Q: The target is a DUF1456 domain-containing protein from Colwellia sp. 75C3.

Target sequence: MINNDILRRIRTIFDLTDEKIISTFALSQCEISTDQLANFFKEKDDSAYQAIEDVQFSSFLNGLITAKRGPSEGPARENEQELTNNMIFNKVKIALSLKAEEVISILELAELSLDKHELSALFRNVSNKHYKNCSDEVLSAFLKGLKIKSQ

Starting minibinder: MTQEELVKLYAKKLQEKLPDSPNSLEEKEMVADDILDKAEEEGININDPSIFEPALKLAESILKKMSDEYLDQQQVNKLIDEGVKFMKEALNQ

A model of the two together, with the target as the first chain:
């Protein structure tokens, strides 16, 4: 999935204003101007369209955790240079304080069925033998289920 | 013991040590499994009885931080890496 499309979906799920989105990036020391944000939301064929880099989107997701959960005394969150669907899923789950059962219920709202072991495999280290790639279908179902639940 | 058997043993002990933990059994098993994987990568014999208490203590510490500090998986992986390397150094002394 494209980072810009995921941000659009997150904006809709949480009814975020442009100001809130920019402040969320800033919580992870990523400065986004109003013009850059407007370009992130342009259609892909627009000459001003600007793709969100993985490190930028990682900053937004880390900032979302801080905005939703508050600051933490734990280790600083690193802004990931490469961002997978697995990482995006995990960061959104943490931001919303979701337990595995809640994630499974959210996926079922979007008509996708996973058990706890299949879900756990999405959150392992990429080098772990039990790691499973999170498909675009799975991440999309999670975001869809979140939208349904928010209504 | 196989790694699967060891993971179940660690998870059982973590349930006993952390009875009120918000961490699920699956999370306890996952953290234990990842610690044992990393230990093996570092050349530690995971069946050596001397690693049981240090590895259990590391798993307990990480599980508490996961709930208290809202750790994502990248942070958990970093703590496992650092903790296993520290454990390896301590065992070599």

All structures and changes in binding here are predictions, not measurements.

What does the binder edit F86K do?

A: F86, in helix 4, has no lasting contact with the target. The mutant is about level with the starting design by the score. Lysine finds no partner either, which probably explains the tie, and the starting design remains the parent.

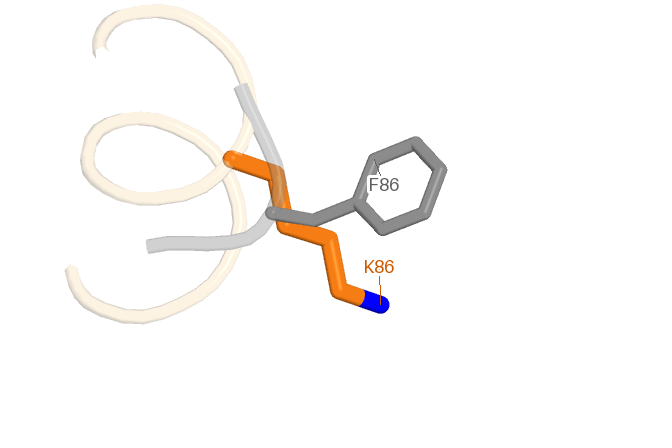
F86K, with the old side chain gray and the new one orange; target residues, otherwise blue, are too distant to appear. Throughout, dashed lines are the polar contacts of just the one model drawn; the description keeps to bonds found in a majority of the models.

Q: And Y70L + L71M?

A: Both sit in the loop between helices 3 and 4. Y70 rests against target R69 and hydrogen-bonds to its backbone, while its own backbone bonds to target R77. L71 grazes target R77 and I94. The mutant is far inferior by the score. It has no reliably predicted placement, so neither edit can be singled out.

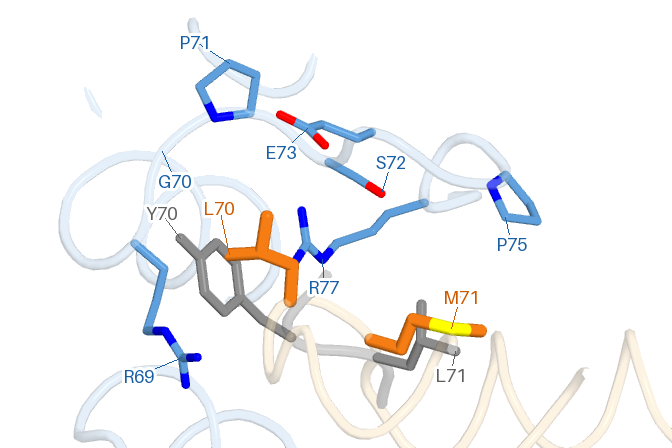
Y70L + L71M beside target R69, S72, P75 and R77.

Q: What about Y70T + L71I?

A: These replace the same tyrosine against target R69 and leucine near target R77 and I94. By the score, this mutant is also far inferior, and its position on the target is uncertain. Two beta-branched residues may distort the loop, or losing the aromatic ring may be enough.

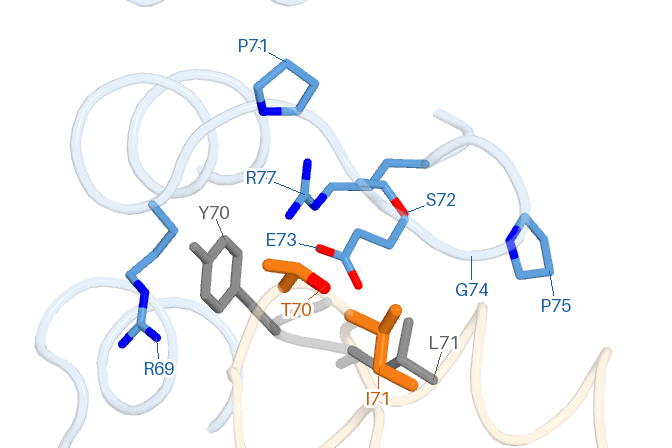
Y70T + L71I near target R69, S72, G74 and R77.

Q: How does E26K + L71F fare?

A: E26, in helix 2, lies against target K116, and L71 only skims the target. The mutant is far inferior by the score, with no dependable docking. Lysine might repel target K116, or phenylalanine might crowd the loop, but the effects cannot be separated.

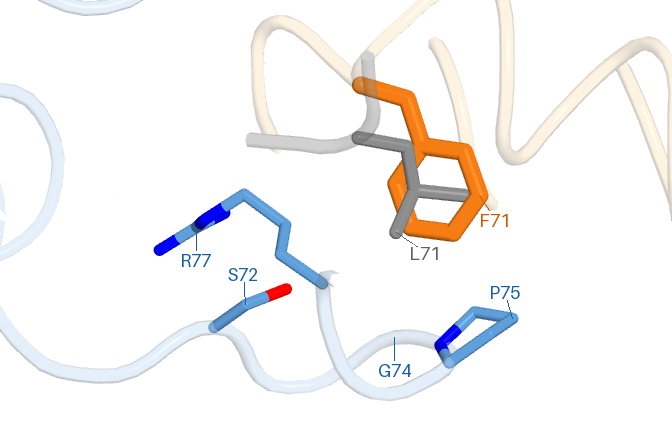
L71F with target S72, G74, P75 and R77.

Q: What happens with E69D?

A: E69, at the end of helix 3, touches target G74 and uses its backbone to hydrogen-bond with target S72 and R77. The mutant is superior by the score and becomes the parent. Aspartate gives up the S72 bond, keeps the other contacts and adds a hydrogen bond to the backbone of target G74. Binder D72 also no longer sits close to the like-charged target E80. The shorter acid seems to fit this target loop better.

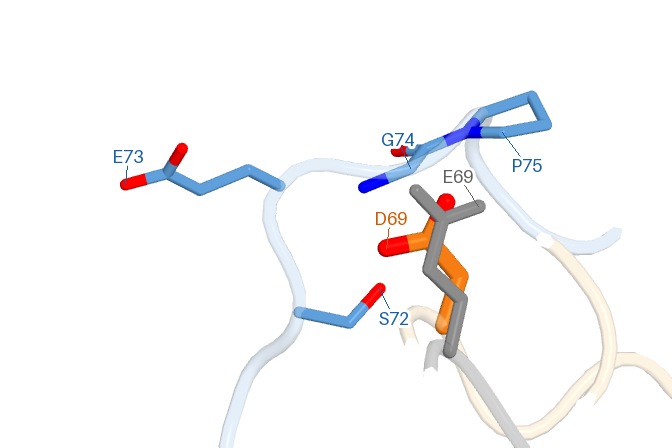
E69D alongside target S72, E73, G74 and P75.

Q: And Y70E + Q74W on that parent?

A: Y70 now leans on target S72 as well as R69, and Q74, in helix 4, lies against target E80 and M87. This pair is far inferior by the score. No trustworthy arrangement emerges, so the lost tyrosine and the bulky tryptophan are both possible causes.

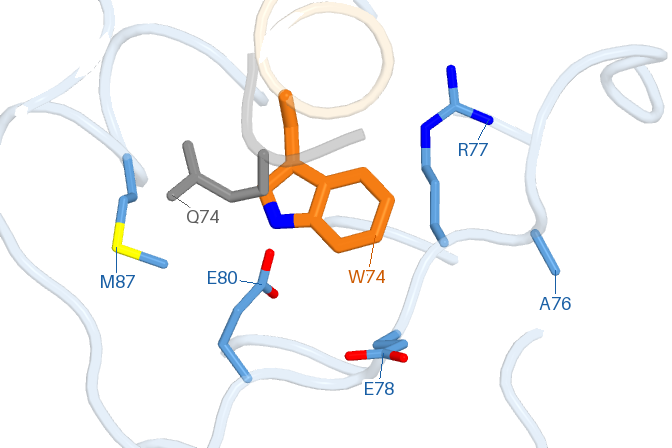
Q74W among target R77, E78, E80 and M87.

Q: What does E4D + Q73M do?

A: E4, in helix 1, has no stable partner. Q73, in helix 4, touches target F123, and its backbone bonds to target N90. By the score the mutant is superior, and both edits carry forward. Methionine keeps that bond and nestles among target N86, M87, N90 and F123, while D4 brushes target K129 and H130. Binder D33 gains a bond to target H130, though D34 loses its salt bridge to target R124 and D37 its bond to target N128. The broader packing may help, but neither edit is tested alone.

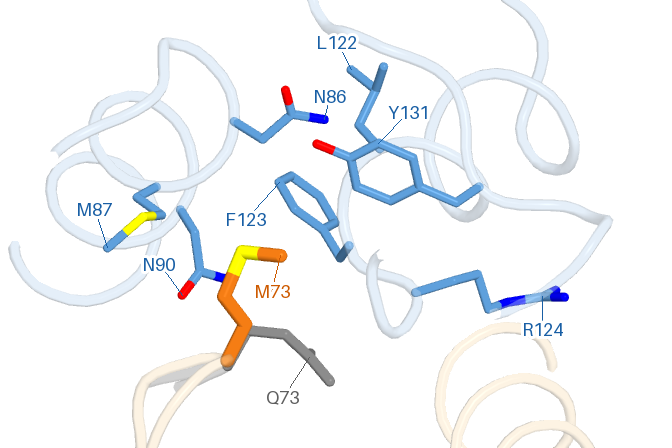
Q73M with target N86, M87, N90 and F123.

Q: What about Y70D alone?

A: The tyrosine contacts target R69, S72 and R77. Replacing it gives a mutant far inferior by the score. Aspartate forms a salt bridge with target R69, but the hydrogen bonds to that residue's backbone and to target R77 vanish. Binder D69, L71 and M73 also lose packing against target G74, P75 and M87, respectively. A charge pair apparently cannot replace the way tyrosine seats this whole segment.

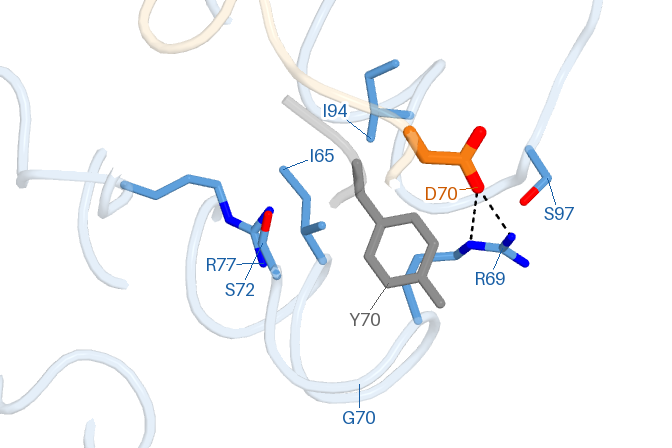
Y70D near target I65, R69, S72 and R77.

Q: And Y70R + Q74M?

A: In the parent, Y70 lies on target R69 and S72, and Q74 on target E80 and M87. The mutant is inferior by the score. Methionine retains the glutamine's partners, and arginine bonds to the backbones of target R69 and P71. However, it brings a positive charge next to R69, which may offset those bonds. Helix 2 contacts also shift, leaving the cause uncertain.

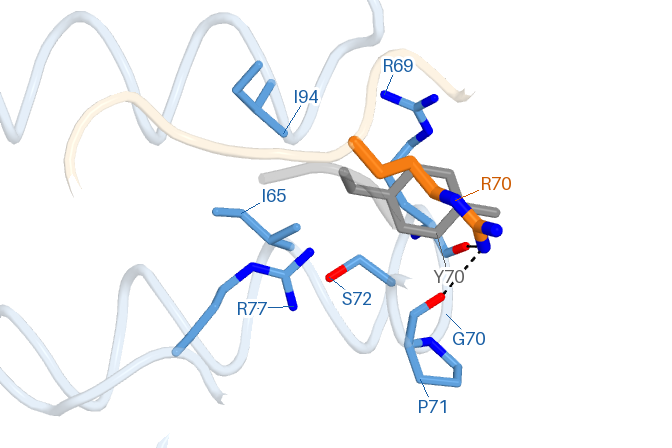
Y70R beside target R69, P71, S72 and R77.

Q: How does D37T + Y70E compare?

A: D37, in helix 2, only just reaches target S127 and N128, whereas Y70 engages target R69, S72 and R77. The result is far inferior by the score, and the binder cannot be placed with confidence. Given Y70D, exchanging the tyrosine for an acid is the likelier cause.

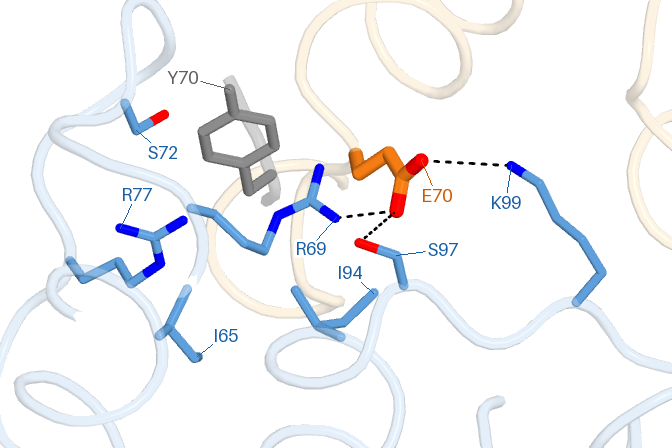
Y70E with target I65, R69, S72 and R77.

Q: What about Y70G + N77D?

A: This removes the ring lying on target R69 and S72, and changes a helix 4 asparagine that touches target N125. By the score, the mutant is inferior. Glycine preserves the backbone bond to target R77, and binder D77 hydrogen-bonds to target N125. That gain and several others probably fail to make up for the missing ring and some lost helix 2 contacts.

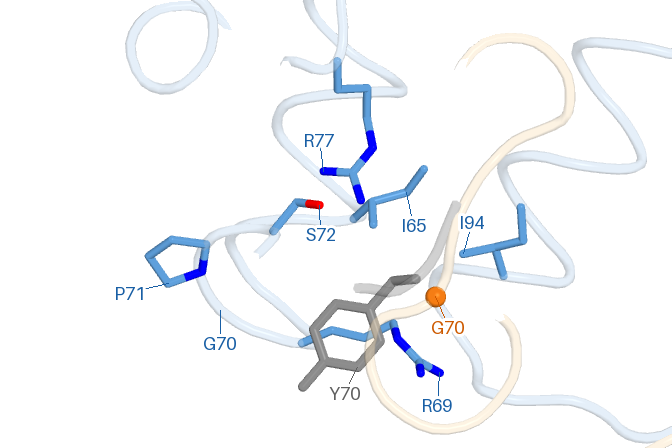
Y70G near target R69, P71, S72 and R77.

Q: And E26S + K78R?

A: E26 rests on target K116, and K78, in helix 4, has only a glancing contact with target E78. The mutant is inferior by the score. Arginine makes a salt bridge with E78, but serine holds nothing, and binder M30 leaves target F123. Losing the long acid beside target K116 may be the cost, which would also fit the mutant containing E26K.

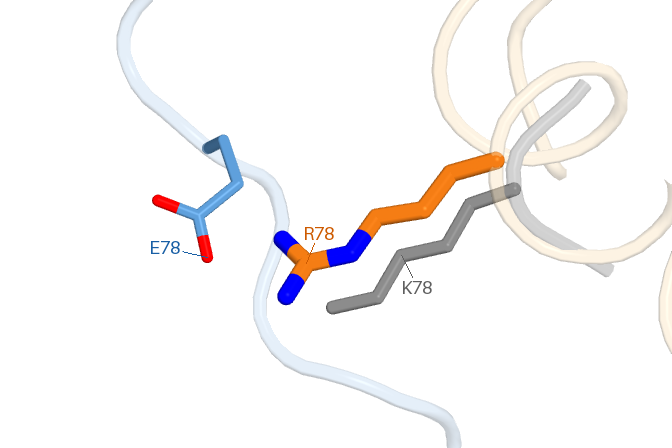
K78R next to target E78.

Q: What happens with D34E + M73N?

A: D34, in helix 2, hydrogen-bonds to target N128 and the backbone of N125. M73 sits among target N86, M87, N90 and F123. This mutant is superior by the score and takes over as parent. The longer E34 keeps its bonds and also lies against target R124 and N128. N73 covers less surface but adds hydrogen bonds to target N90 and the backbone of F123. A small amide may suit the polar groups there, although the two edits share the credit.

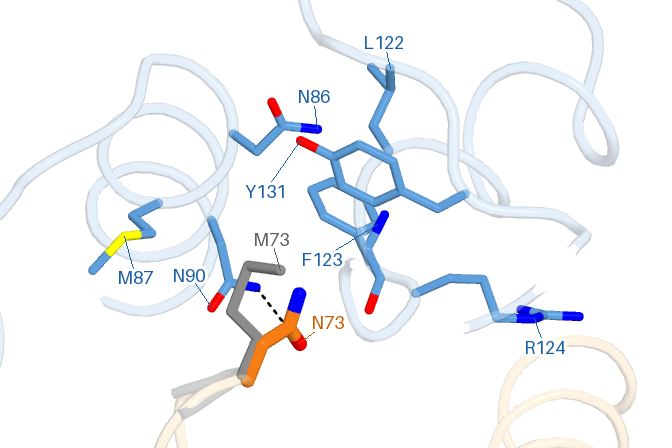
M73N among target N86, M87, N90 and F123.

Q: What does A55V + N73M do?

A: A55, in helix 3, makes no persistent target contact, while N73 bonds to target N90 and F123. The mutant is inferior by the score. Methionine still touches both but loses the side-chain hydrogen bonds, and binder E34 and D69 lose bonds to target N128 and G74. This fits a preference for asparagine, though valine could contribute.

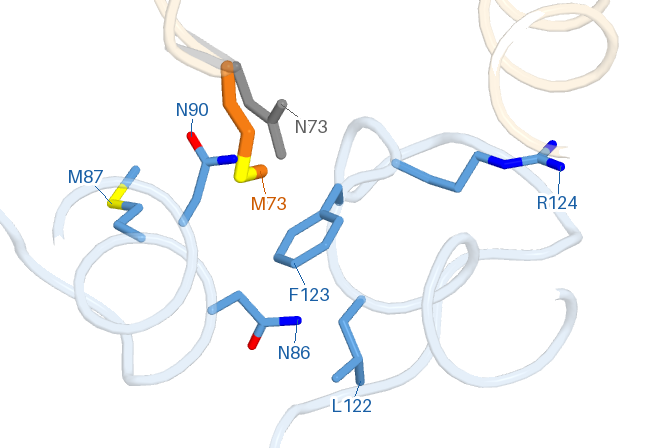
N73M beside target M87, N90 and F123.

Q: And Q3R + D33Q?

A: Q3, in helix 1, grazes target K129. D33, in helix 2, has a salt bridge with target R124 and a hydrogen bond to N128. By the score, the mutant is far inferior. R3 finds no regular partner, and Q33 hydrogen-bonds to target R124, which now pairs with binder E34 and D37. Both edits make the binder less negative near a basic target patch, plausibly weakening the predicted attraction.

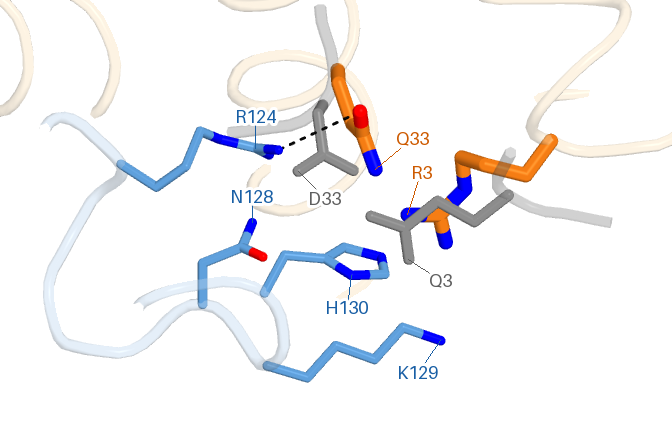
Q3R + D33Q with target R124, N128, K129 and H130.

Q: How does S50A + M87I fare?

A: Neither binder S50, in helix 3, nor binder M87, in helix 4, consistently touches the target. The mutant is far inferior by the score. The new residues make no lasting contact either, yet binder E34 and D69 lose their bonds to target N128 and G74. Direct contacts do not explain this; altered packing within the binder is one possibility.

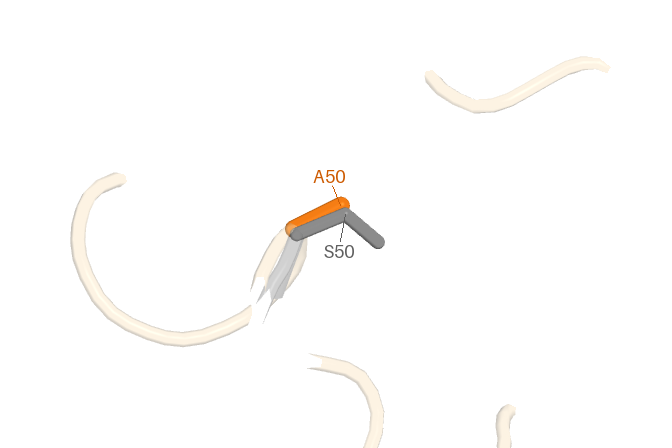
S50A, with no target residue near enough to draw.

Q: What about Q3W?

A: The glutamine only brushes target K129. This mutant is inferior by the score. Tryptophan settles against that lysine, but neighboring binder D4 loses a hydrogen bond to target H130, which bonds to binder D33 instead. The large ring may disturb a more useful polar arrangement.

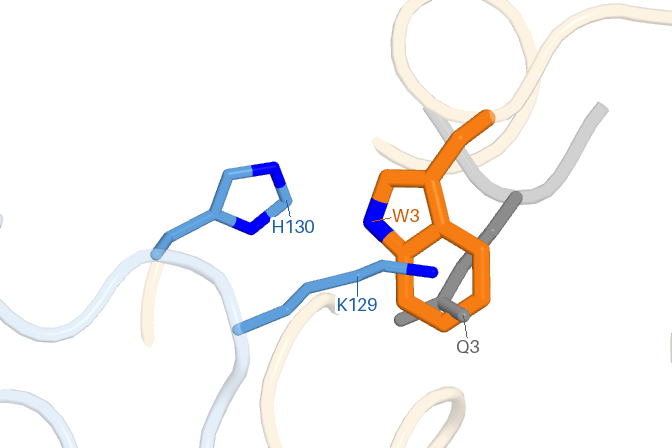
Q3W beside target K129 and H130.

Q: And D48S + N73M?

A: D48, in a binder loop, has no regular target partner, and N73 bonds to target N90 and F123. The mutant is far inferior by the score. Methionine again forfeits the amide's hydrogen bonds, the bonds to target N128 and G74 from binder E34 and D69 disappear, and binder D72 approaches the like-charged target E80. The drop exceeds that of A55V + N73M, suggesting that the accompanying edit matters too.

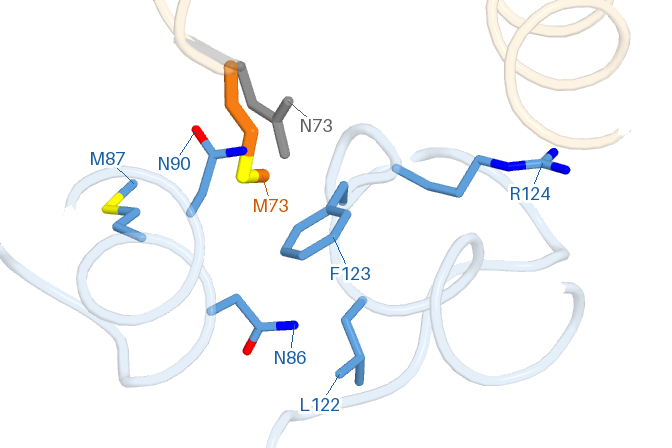
N73M near target N86, N90 and F123.

Q: Which design is best overall?

A: It is the parent carrying E4D + D34E + E69D + Q73N relative to the start. It is far superior to the starting design by the score, and its interface is predicted with confidence.

Final sequence: MTQDELVKLYAKKLQEKLPDSPNSLEEKEMVADEILDKAEEEGININDPSIFEPALKLAESILKKMSDDYLDNQQVNKLIDEGVKFMKEALNQ

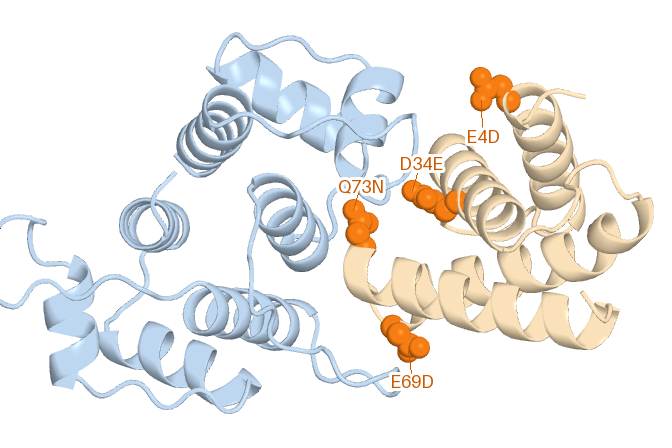
The final complex, with the target pale blue, the binder pale orange and side chains that differ from the start as orange spheres.

Q: What does this target want from a binder?

A: The predictions favor acids facing the target's basic patch. Binder D4 pairs with target K129 and bonds to H130, binder D33 pairs with target R124, and the longer binder E34 spans target R124, N125 and N128. Nearby, binder E26 meets target K116, and M30 offers a nonpolar surface to target F123 and R124.

They also favor a closely fitted segment from binder positions 69 to 78. That means a short acid at 69 for the backbone of target G74, tyrosine at 70 against target R69 and S72, and asparagine at 73 for target N90 and the backbone of F123. In the modelled complex, L71 rests on target P75, D72 pairs with target R77 and K91, and Q74 lies on target E80 and M87. Binder Q75, N77 and K78 meet target R77, N125 and E78, respectively, though none of these supporting residues is tested alone.

The predictions argue most consistently against replacing Y70. More tentatively, they disfavor removing the acids at 26 and 33, adding bulk at 3, and assuming that positions outside the interface are free to change. They tend to favor keeping the existing hydrogen bonds and packing over trading them for a new salt bridge.